Student: The target is a homeobox domain-containing protein from Bilateria, with this sequence: MGRNQKRKRRHRTIFTEEQLEQLEATFEKTHYPDVMLREELALKVDLKEERVEVWFKNRRAKWRKQKREQQEATKRAAAAAAAASADRAMRDREEKARRKIARSKKSITETS

The starting binder is a nanobody: EVQLVESGGGLVQAGGSLRLSCVASGITEIVDIDAWYRQPPGNERDWVATIKEGKLWYADSVKGRFTVSRDNAKNTLYLQMNSLEPEDTATYYCWDVFNEIWGQGTLVTVSS

In silico complex, binder last:
Amino acid sequence: MGRNQKRKRRHRTIFTEEQLEQLEATFEKTHYPDVMLREELALKVDLKEERVEVWFKNRRAKWRKQKREQQEATKRAAAAAAAASADRAMRDREEKARRKIARSKKSITETS
Amino acid sequence: EVQLVESGGGLVQAGGSLRLSCVASGITEIVDIDAWYRQPPGNERDWVATIKEGKLWYADSVKGRFTVSRDNAKNTLYLQMNSLEPEDTATYYCWDVFNEIWGQGTLVTVSS
């Protein structure tokens, strides 16, 4: 029935909680709804189809930003894990080498 | 650069079955292939099916006949199409949500 009548300072659309729930449920179904889905959704939430289309465009942009940030965090974590593993392997290799050298030196002094 | 390659299309008799595949090829980056679309000759691109985070959605026109599935290890999306009808004739596309790119499409022609 009525739309949000409050004036927004930045010309942003104010969505009711129910409107947002319907928009997000459809976004979960598809990030790129076809004409039929947009028209059905527009009627359900009492918005113009054009505003629904803009909402999805903005929502996709938000989703891509979040995924890019998530990917970068995963890359940093994977790189850190790989570096730690390589460092451990190098220390183990060095330790084995030190033991081998120490054992050789001990053998030499015993024969002398 | 990511490219999406759809395959498995062809000419089939009504009542027949086809299995479509969509795979990302080229340089490995973030790729999020989760939905199939189709474009009937001379018409707009319609949403067909989505698989996302273990959930499945289907357009009413294909529900019960089409099955979407995904192999995340191969970055491959599948569409099993059974009980095909002439109205299923279309070029089928997958869509990469993150990069907002379409594949080249694979043509499905269903003859009566």

Where do they meet?

Tutor: On two target patches: the helix and loop residues from Phe27 to Leu37, and a helical face bearing Trp63, Arg64, Lys67, Arg68 and Gln71. Numbering runs sequentially along each chain, not by an antibody scheme. All structures and outcomes here are computed, and none has been measured.

Student: Each trial is compared with the baseline, the best design so far. What about Asp32Asn in CDR1, where the aspartate rests against target Trp63?

Tutor: It is predicted to be tolerated, with no gain, so the baseline stays. Asn32 only grazes Trp63, and the charge seems to matter little here.

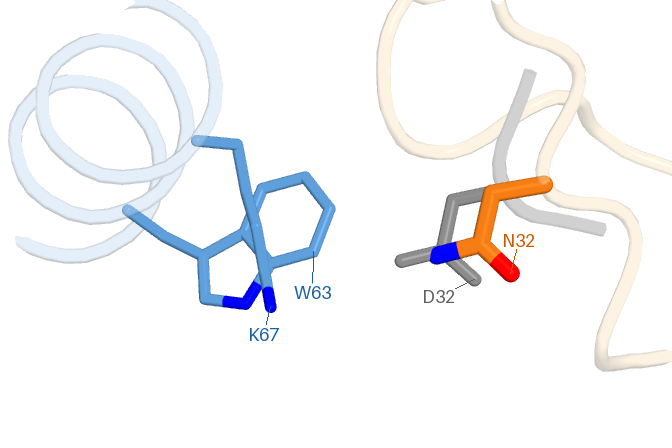
Asp32Asn with target Trp63 and Lys67, showing the old side chain in gray, the new in orange and target residues in blue. These views use one predicted model apiece and draw its polar contacts as dashes; the description keeps to bonds found in a majority of the models.

Student: Binder Glu29 brushes target Gln71, and Lys52 in CDR2 hydrogen-bonds to target His31. How does Glu29Phe/Lys52Tyr fare?

Tutor: It ranks far worse, and the binder cannot be placed reliably. Losing the lysine's hydrogen bond may contribute, but the two substitutions cannot be separated.

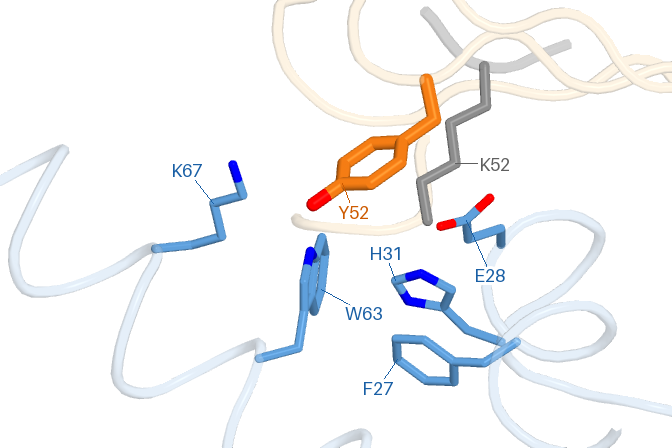
Lys52Tyr with target Phe27, Glu28 and His31.

Student: Phe98 in CDR3 lies against target Trp63, Arg64, Lys67 and Arg68. What does Phe98Asp do?

Tutor: It is predicted to be damaging, and no dependable pose emerges. Despite the basic neighbors, a negative charge apparently cannot replace a ring that covers the tryptophan and the long arginine and lysine side chains.

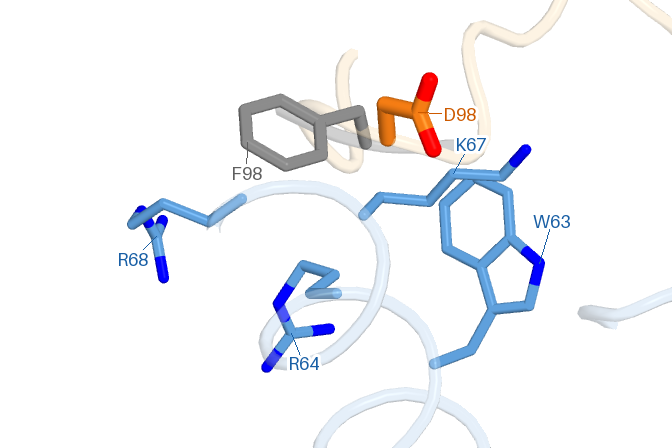
Phe98Asp with target Trp63, Arg64, Lys67 and Arg68.

Student: Next door, Val97 touches target His31 and Trp63. And Val97Ile?

Tutor: It ranks about level, so valine stays. Isoleucine keeps both contacts and reaches target Arg60, suggesting room for an extra carbon but little reward for it.

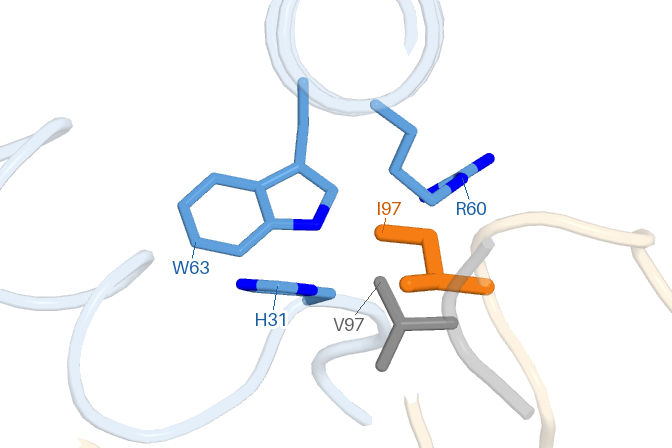
Val97Ile with target His31, Arg60 and Trp63.

Student: Glu100 in CDR3 leans on target Arg64 and forms a salt bridge with it. What happens with Glu100Gln?

Tutor: The variant scores below the baseline, and its placement is uncertain. Glutamine is similar in size but neutral, so the lost charge is the likely cause.

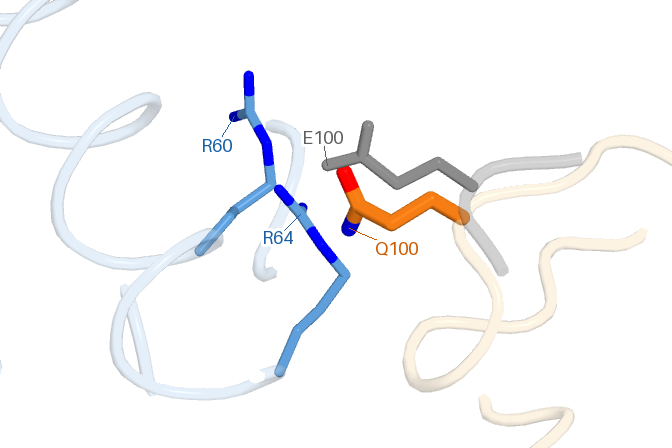
Glu100Gln with target Arg60 and Arg64.

Student: Back at the valine beside target His31 and Trp63, what about Val97Glu?

Tutor: That is expected to be a weaker binder. There is no trustworthy pose to inspect, but glutamate may carry its charge too far out to suit this spot.

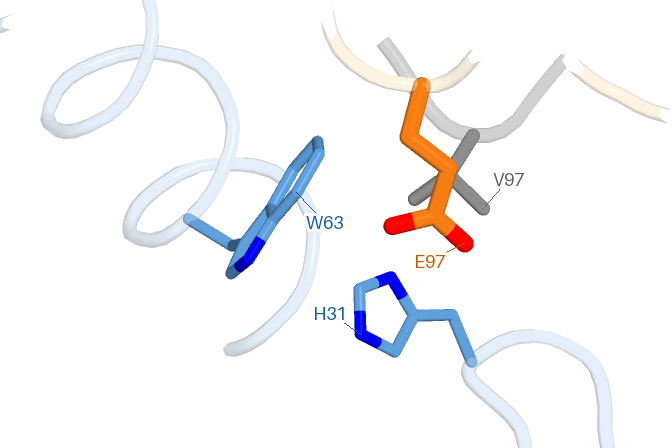
Val97Glu with target His31 and Trp63.

Student: Thr50Val/Val97Phe/Phe98Tyr/Glu100Ile changes those three CDR3 contacts together with Thr50 in CDR2, which touches target Lys29 and hydrogen-bonds to its backbone. What is the result?

Tutor: It falls far below the baseline, with no reliable binding arrangement. The threonine hydroxyl and the glutamate charge both disappear, which could be costly, though no single substitution can be blamed.

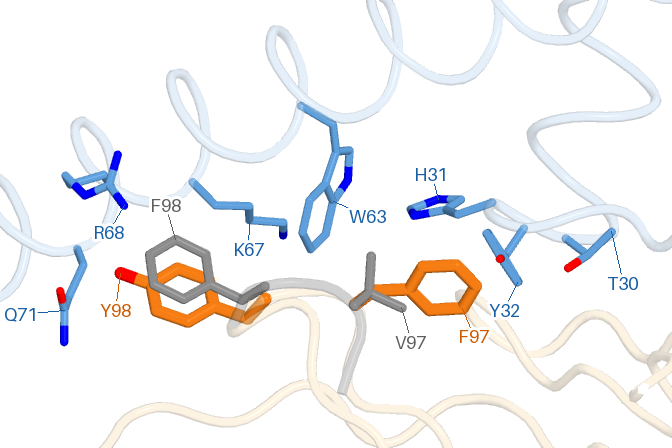
Phe98Tyr and Val97Phe with target His31, Tyr32, Trp63 and Lys67.

Student: Trp57 in CDR2 covers target Glu28 and Lys29, while Phe98 sits on the target's Trp63 helix. How about Trp57Gln/Phe98Pro?

Tutor: The pair is predicted to be very damaging, and the pose is unresolved. It removes an aromatic ring from each patch, and proline may also distort CDR3.

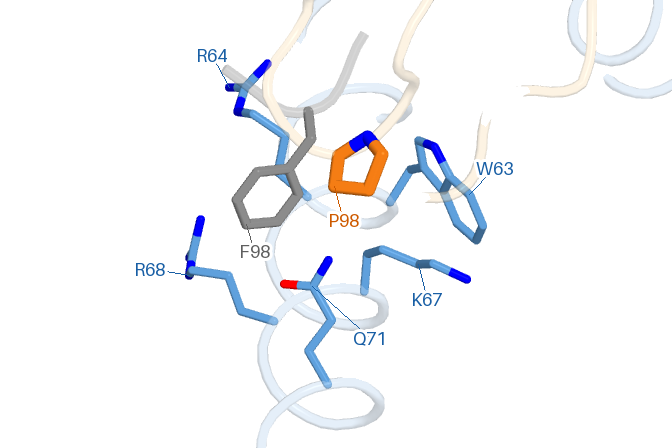
Phe98Pro with target Trp63, Arg64, Lys67, Arg68 and Gln71.

Student: What does Thr50Lys do alone, replacing the hydroxyl that bonds to the backbone of target Lys29?

Tutor: It ranks far worse and leaves the contacts uncertain. A long, charged side chain probably fits badly where a short one sits close to the target backbone.

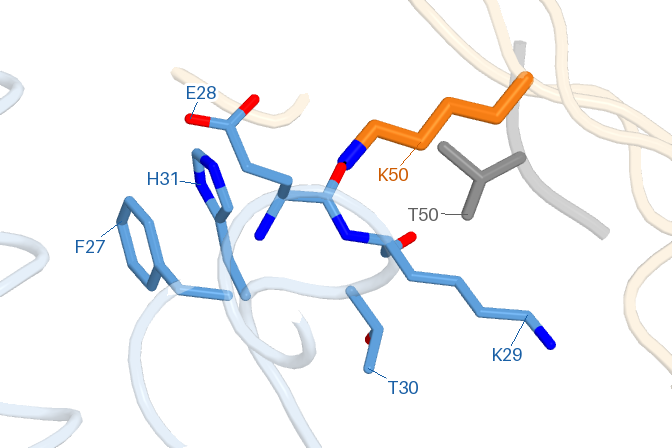
Thr50Lys with target Glu28, Lys29, Thr30 and His31.

Student: Trp57Tyr/Phe98Trp changes the ring on target Glu28 and Lys29 and the ring on the Trp63 helix. How does it compare?

Tutor: It ranks better and becomes the baseline. Tyr57 keeps both contacts and adds a hydrogen bond to Glu28. Trp98 lies against target Lys67 and Gln71, with a backbone hydrogen bond to Lys67. Some contacts go, including binder Ile30 with target Gln71 and the bond from binder Lys52 to target His31. The new hydroxyl, the larger ring at 98, or both may explain the gain.

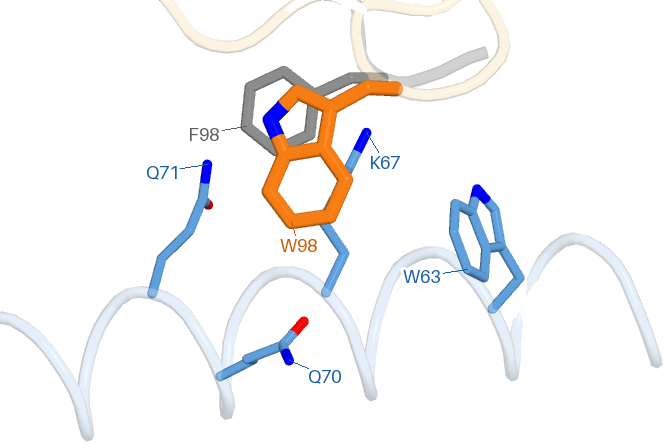
Phe98Trp with target Trp63, Lys67, Gln70 and Gln71.

Student: Gly54 in CDR2 has no consistent contact with the target. Does Gly54Glu matter?

Tutor: It is predicted to be helpful and is carried forward. Glu54 has no consistent partner either, so the contacts do not explain the result.

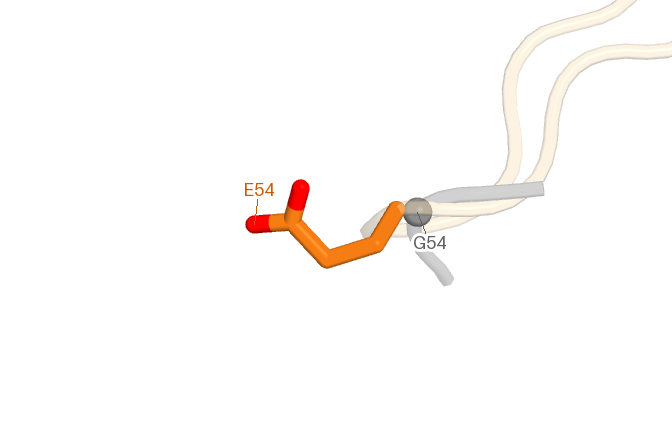
Gly54Glu, with no target residue near enough to draw.

Student: Now Lys52 rests on target Glu28, Trp98 meets target Lys67 and Gln71, and Ile30 and Glu54 lack regular partners. What about Ile30Asp/Lys52Arg/Glu54Gly/Trp98Phe?

Tutor: It scores below the baseline. Arg52 hydrogen-bonds to target His31 and the Phe27 backbone, Asp30 skims target Gln71 and Lys75, and Gly54 stays out of contact. Phe98 touches target Lys67, Arg68 and Gln71 but lacks the backbone bond, and framework Trp47 loses target Leu37. Reverting positions 54 and 98 may outweigh whatever the arginine adds.

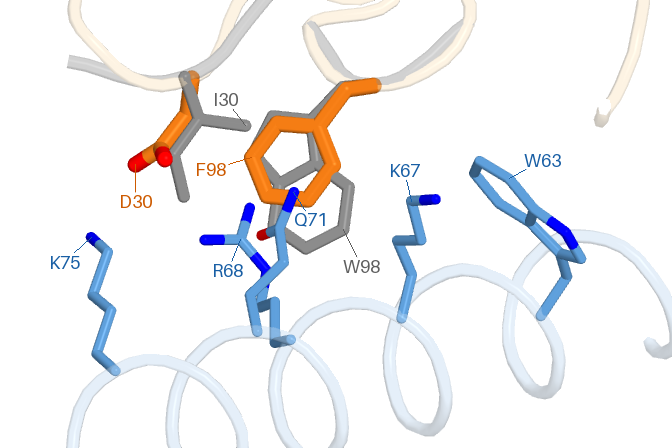
Trp98Phe and Ile30Asp with target Lys67, Arg68, Gln71 and Lys75.

Student: Asp34Met/Lys52Arg/Glu54Gly/Val97Asp shares two of those substitutions. The binder's Asp34, in CDR1, has no regular target partner, and Val97 still touches target His31 and Trp63. Where does it rank?

Tutor: Above the baseline, so all four are carried forward. Arg52 forms a salt bridge with target Glu28 and a hydrogen bond with target His31. Asp97 also bonds to His31 and makes a backbone hydrogen bond with target Arg64. Met34 and Gly54 make no lasting target contact. Elsewhere, binder Asp32 gains a salt bridge to target Lys67, and binder Ile33 meets target Trp63. The polar network around His31 is a plausible reason, although this trial isolates no substitution.

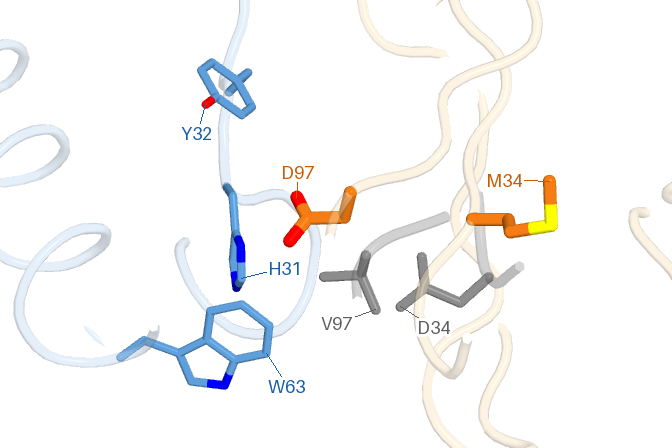
Val97Asp and Asp34Met with target His31, Tyr32 and Trp63.

Student: In this baseline, Tyr57 bonds to target Glu28, and Trp98 spans target Trp63, Arg64, Lys67, Arg68 and Gln71. What follows from Tyr57Asn/Trp98Gln?

Tutor: A much weaker binder is expected, and no convincing pose appears. Amides can hydrogen-bond, but they probably cannot supply the broad surfaces of the rings.

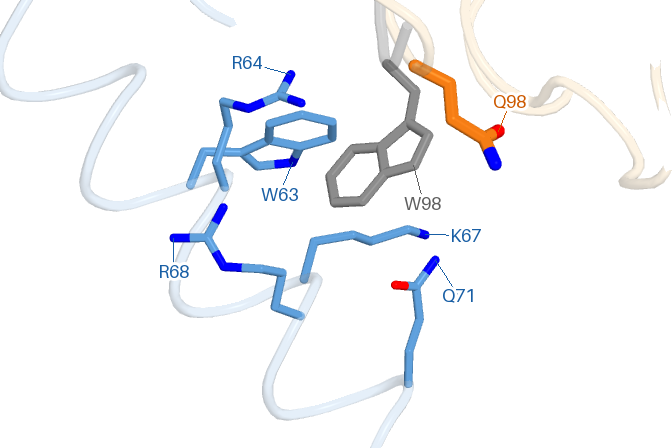
Trp98Gln with target Trp63, Arg64, Lys67, Arg68 and Gln71.

Student: And Glu29Trp/Asp32Gln in CDR1, where Glu29 grazes target Gln71 and Asp32 pairs with target Lys67?

Tutor: It is predicted to be harmless but no better, so the baseline holds. Neither new residue keeps a stable target contact. Binder Val31 now settles against target Trp63 and Lys67, which may compensate.

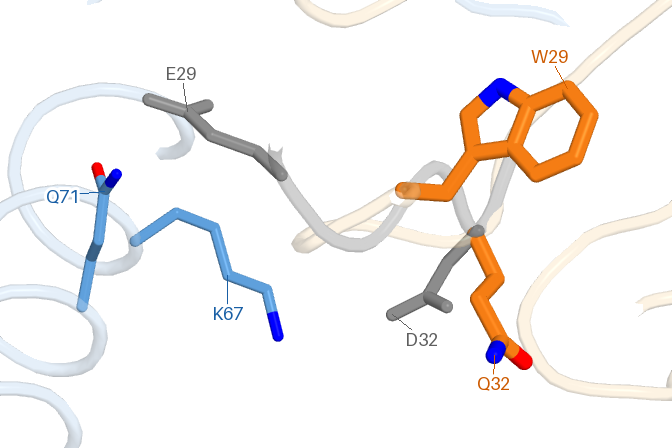
Asp32Gln and Glu29Trp with target Lys67 and Gln71.

Student: What about Asp32Gln alone, at that salt bridge to target Lys67?

Tutor: The ranking is essentially unchanged, and aspartate stays. Gln32 hydrogen-bonds to Lys67 instead. As with asparagine earlier, the charge at this position looks dispensable.

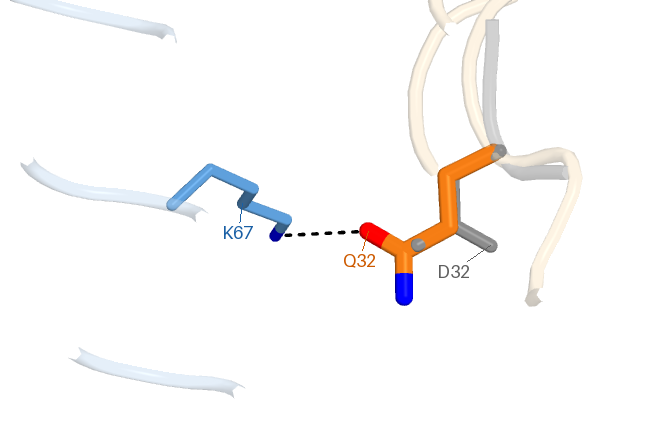
Asp32Gln with target Lys67.

Student: Met34Glu/Trp98Lys alters a residue with no regular target partner and the ring spanning the Trp63 helix. How does it do?

Tutor: It ranks far worse. Lys98 only brushes target Trp63, Arg64 and Gln71, and Glu34 finds no partner. The salt bridges from binder Asp32 and Arg52 also vanish, despite new contacts around target Glu28 and Lys29. Trading a ring for a positive charge beside a basic helix is the likely problem, though Glu34 may contribute.

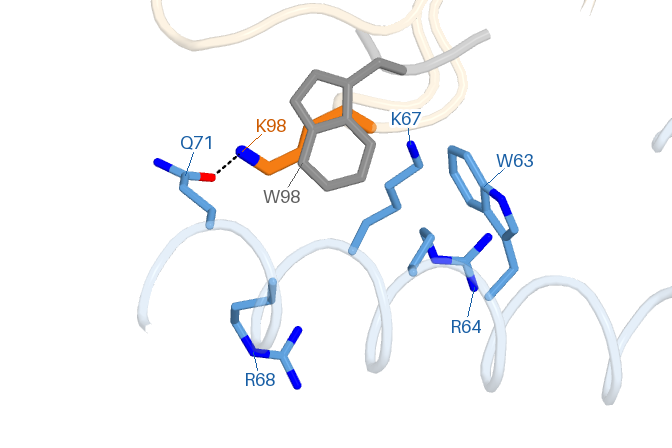
Trp98Lys with target Trp63, Arg64, Lys67, Arg68 and Gln71.

Student: Arg52 links target Glu28 and His31. What is predicted for Arg52Ile?

Tutor: It is predicted to be severely damaging, with no clear placement on the target. Isoleucine's side chain can form neither the salt bridge nor the hydrogen bond, which suggests that this position needs reach and polar chemistry.

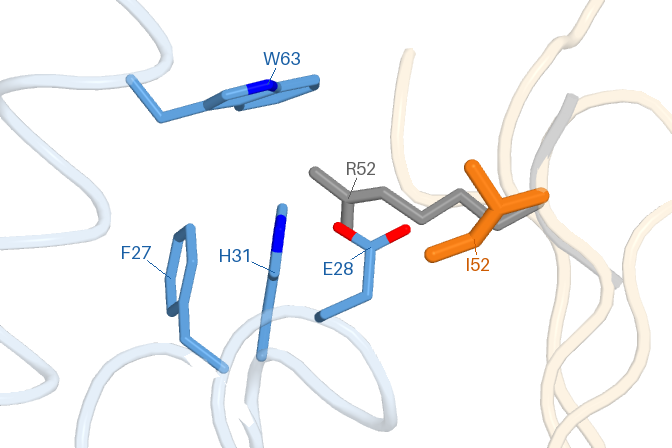
Arg52Ile with target Phe27, Glu28 and His31.

Student: Arg52Gln/Tyr57Met changes that arginine along with the tyrosine on target Glu28 and Lys29. What happens?

Tutor: It scores far below the baseline, and its contacts cannot be read with confidence. Glutamine lacks the charge and methionine the ring and hydroxyl, so the hold on Glu28 may suffer from both sides.

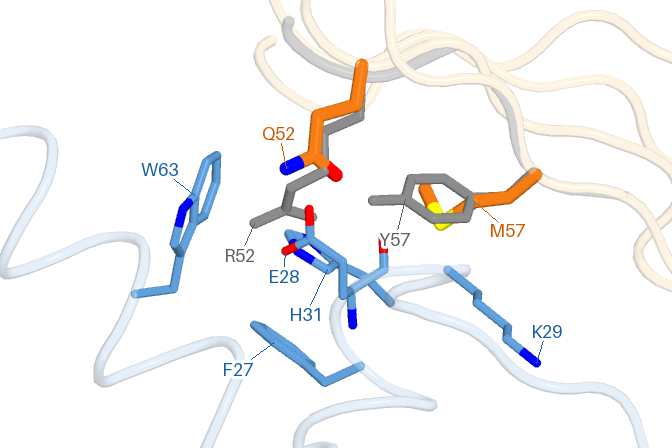
Arg52Gln and Tyr57Met with target Glu28, Lys29 and His31.

Student: Which design is best overall?

Tutor: The one carrying Asp34Met/Lys52Arg/Trp57Tyr/Val97Asp/Phe98Trp, with position 54 back at glycine. It ranks far better than the start, and its predicted interface is moderately confident. Its sequence is: EVQLVESGGGLVQAGGSLRLSCVASGITEIVDIMAWYRQPPGNERDWVATIREGKLYYADSVKGRFTVSRDNAKNTLYLQMNSLEPEDTATYYCWDDWNEIWGQGTLVTVSS

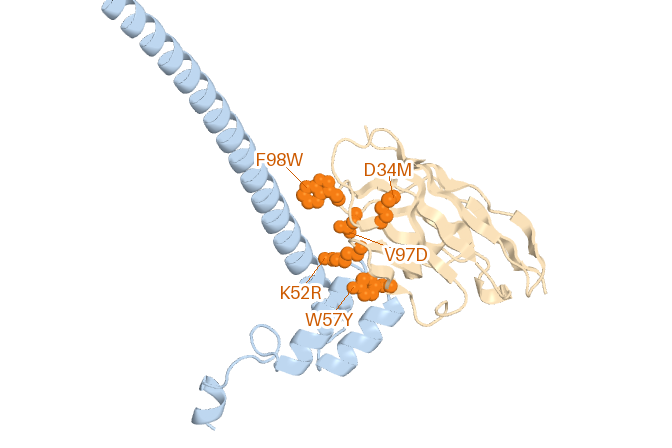
The final complex, with the target in pale blue, the binder in pale orange and side chains that differ from the start as orange spheres.

Student: So what does this target want from a binder?

Tutor: The predictions favor an aromatic ring on each patch: Trp98 across the target helix from Trp63 to Gln71, and Tyr57 on target Glu28 and Lys29. They also favor well-placed polar groups: Arg52 reaching target Glu28 and His31, a small Thr50 at the target Lys29 backbone, and an acidic Glu100 beside target Arg64. The short Asp97 appears to suit target His31, though its benefit, like that of Met34, is never isolated. Binder Tyr37, Trp47 and Trp95 contact the target stretch from Lys29 to Leu37, but no trial tests them.

Position 32 accepts neutral amides. The changes to avoid, by these predictions, are non-aromatic residues at 98 and probably 57, lysine at 50, isoleucine at 52, glutamate at 97, and loss of the charge at 100.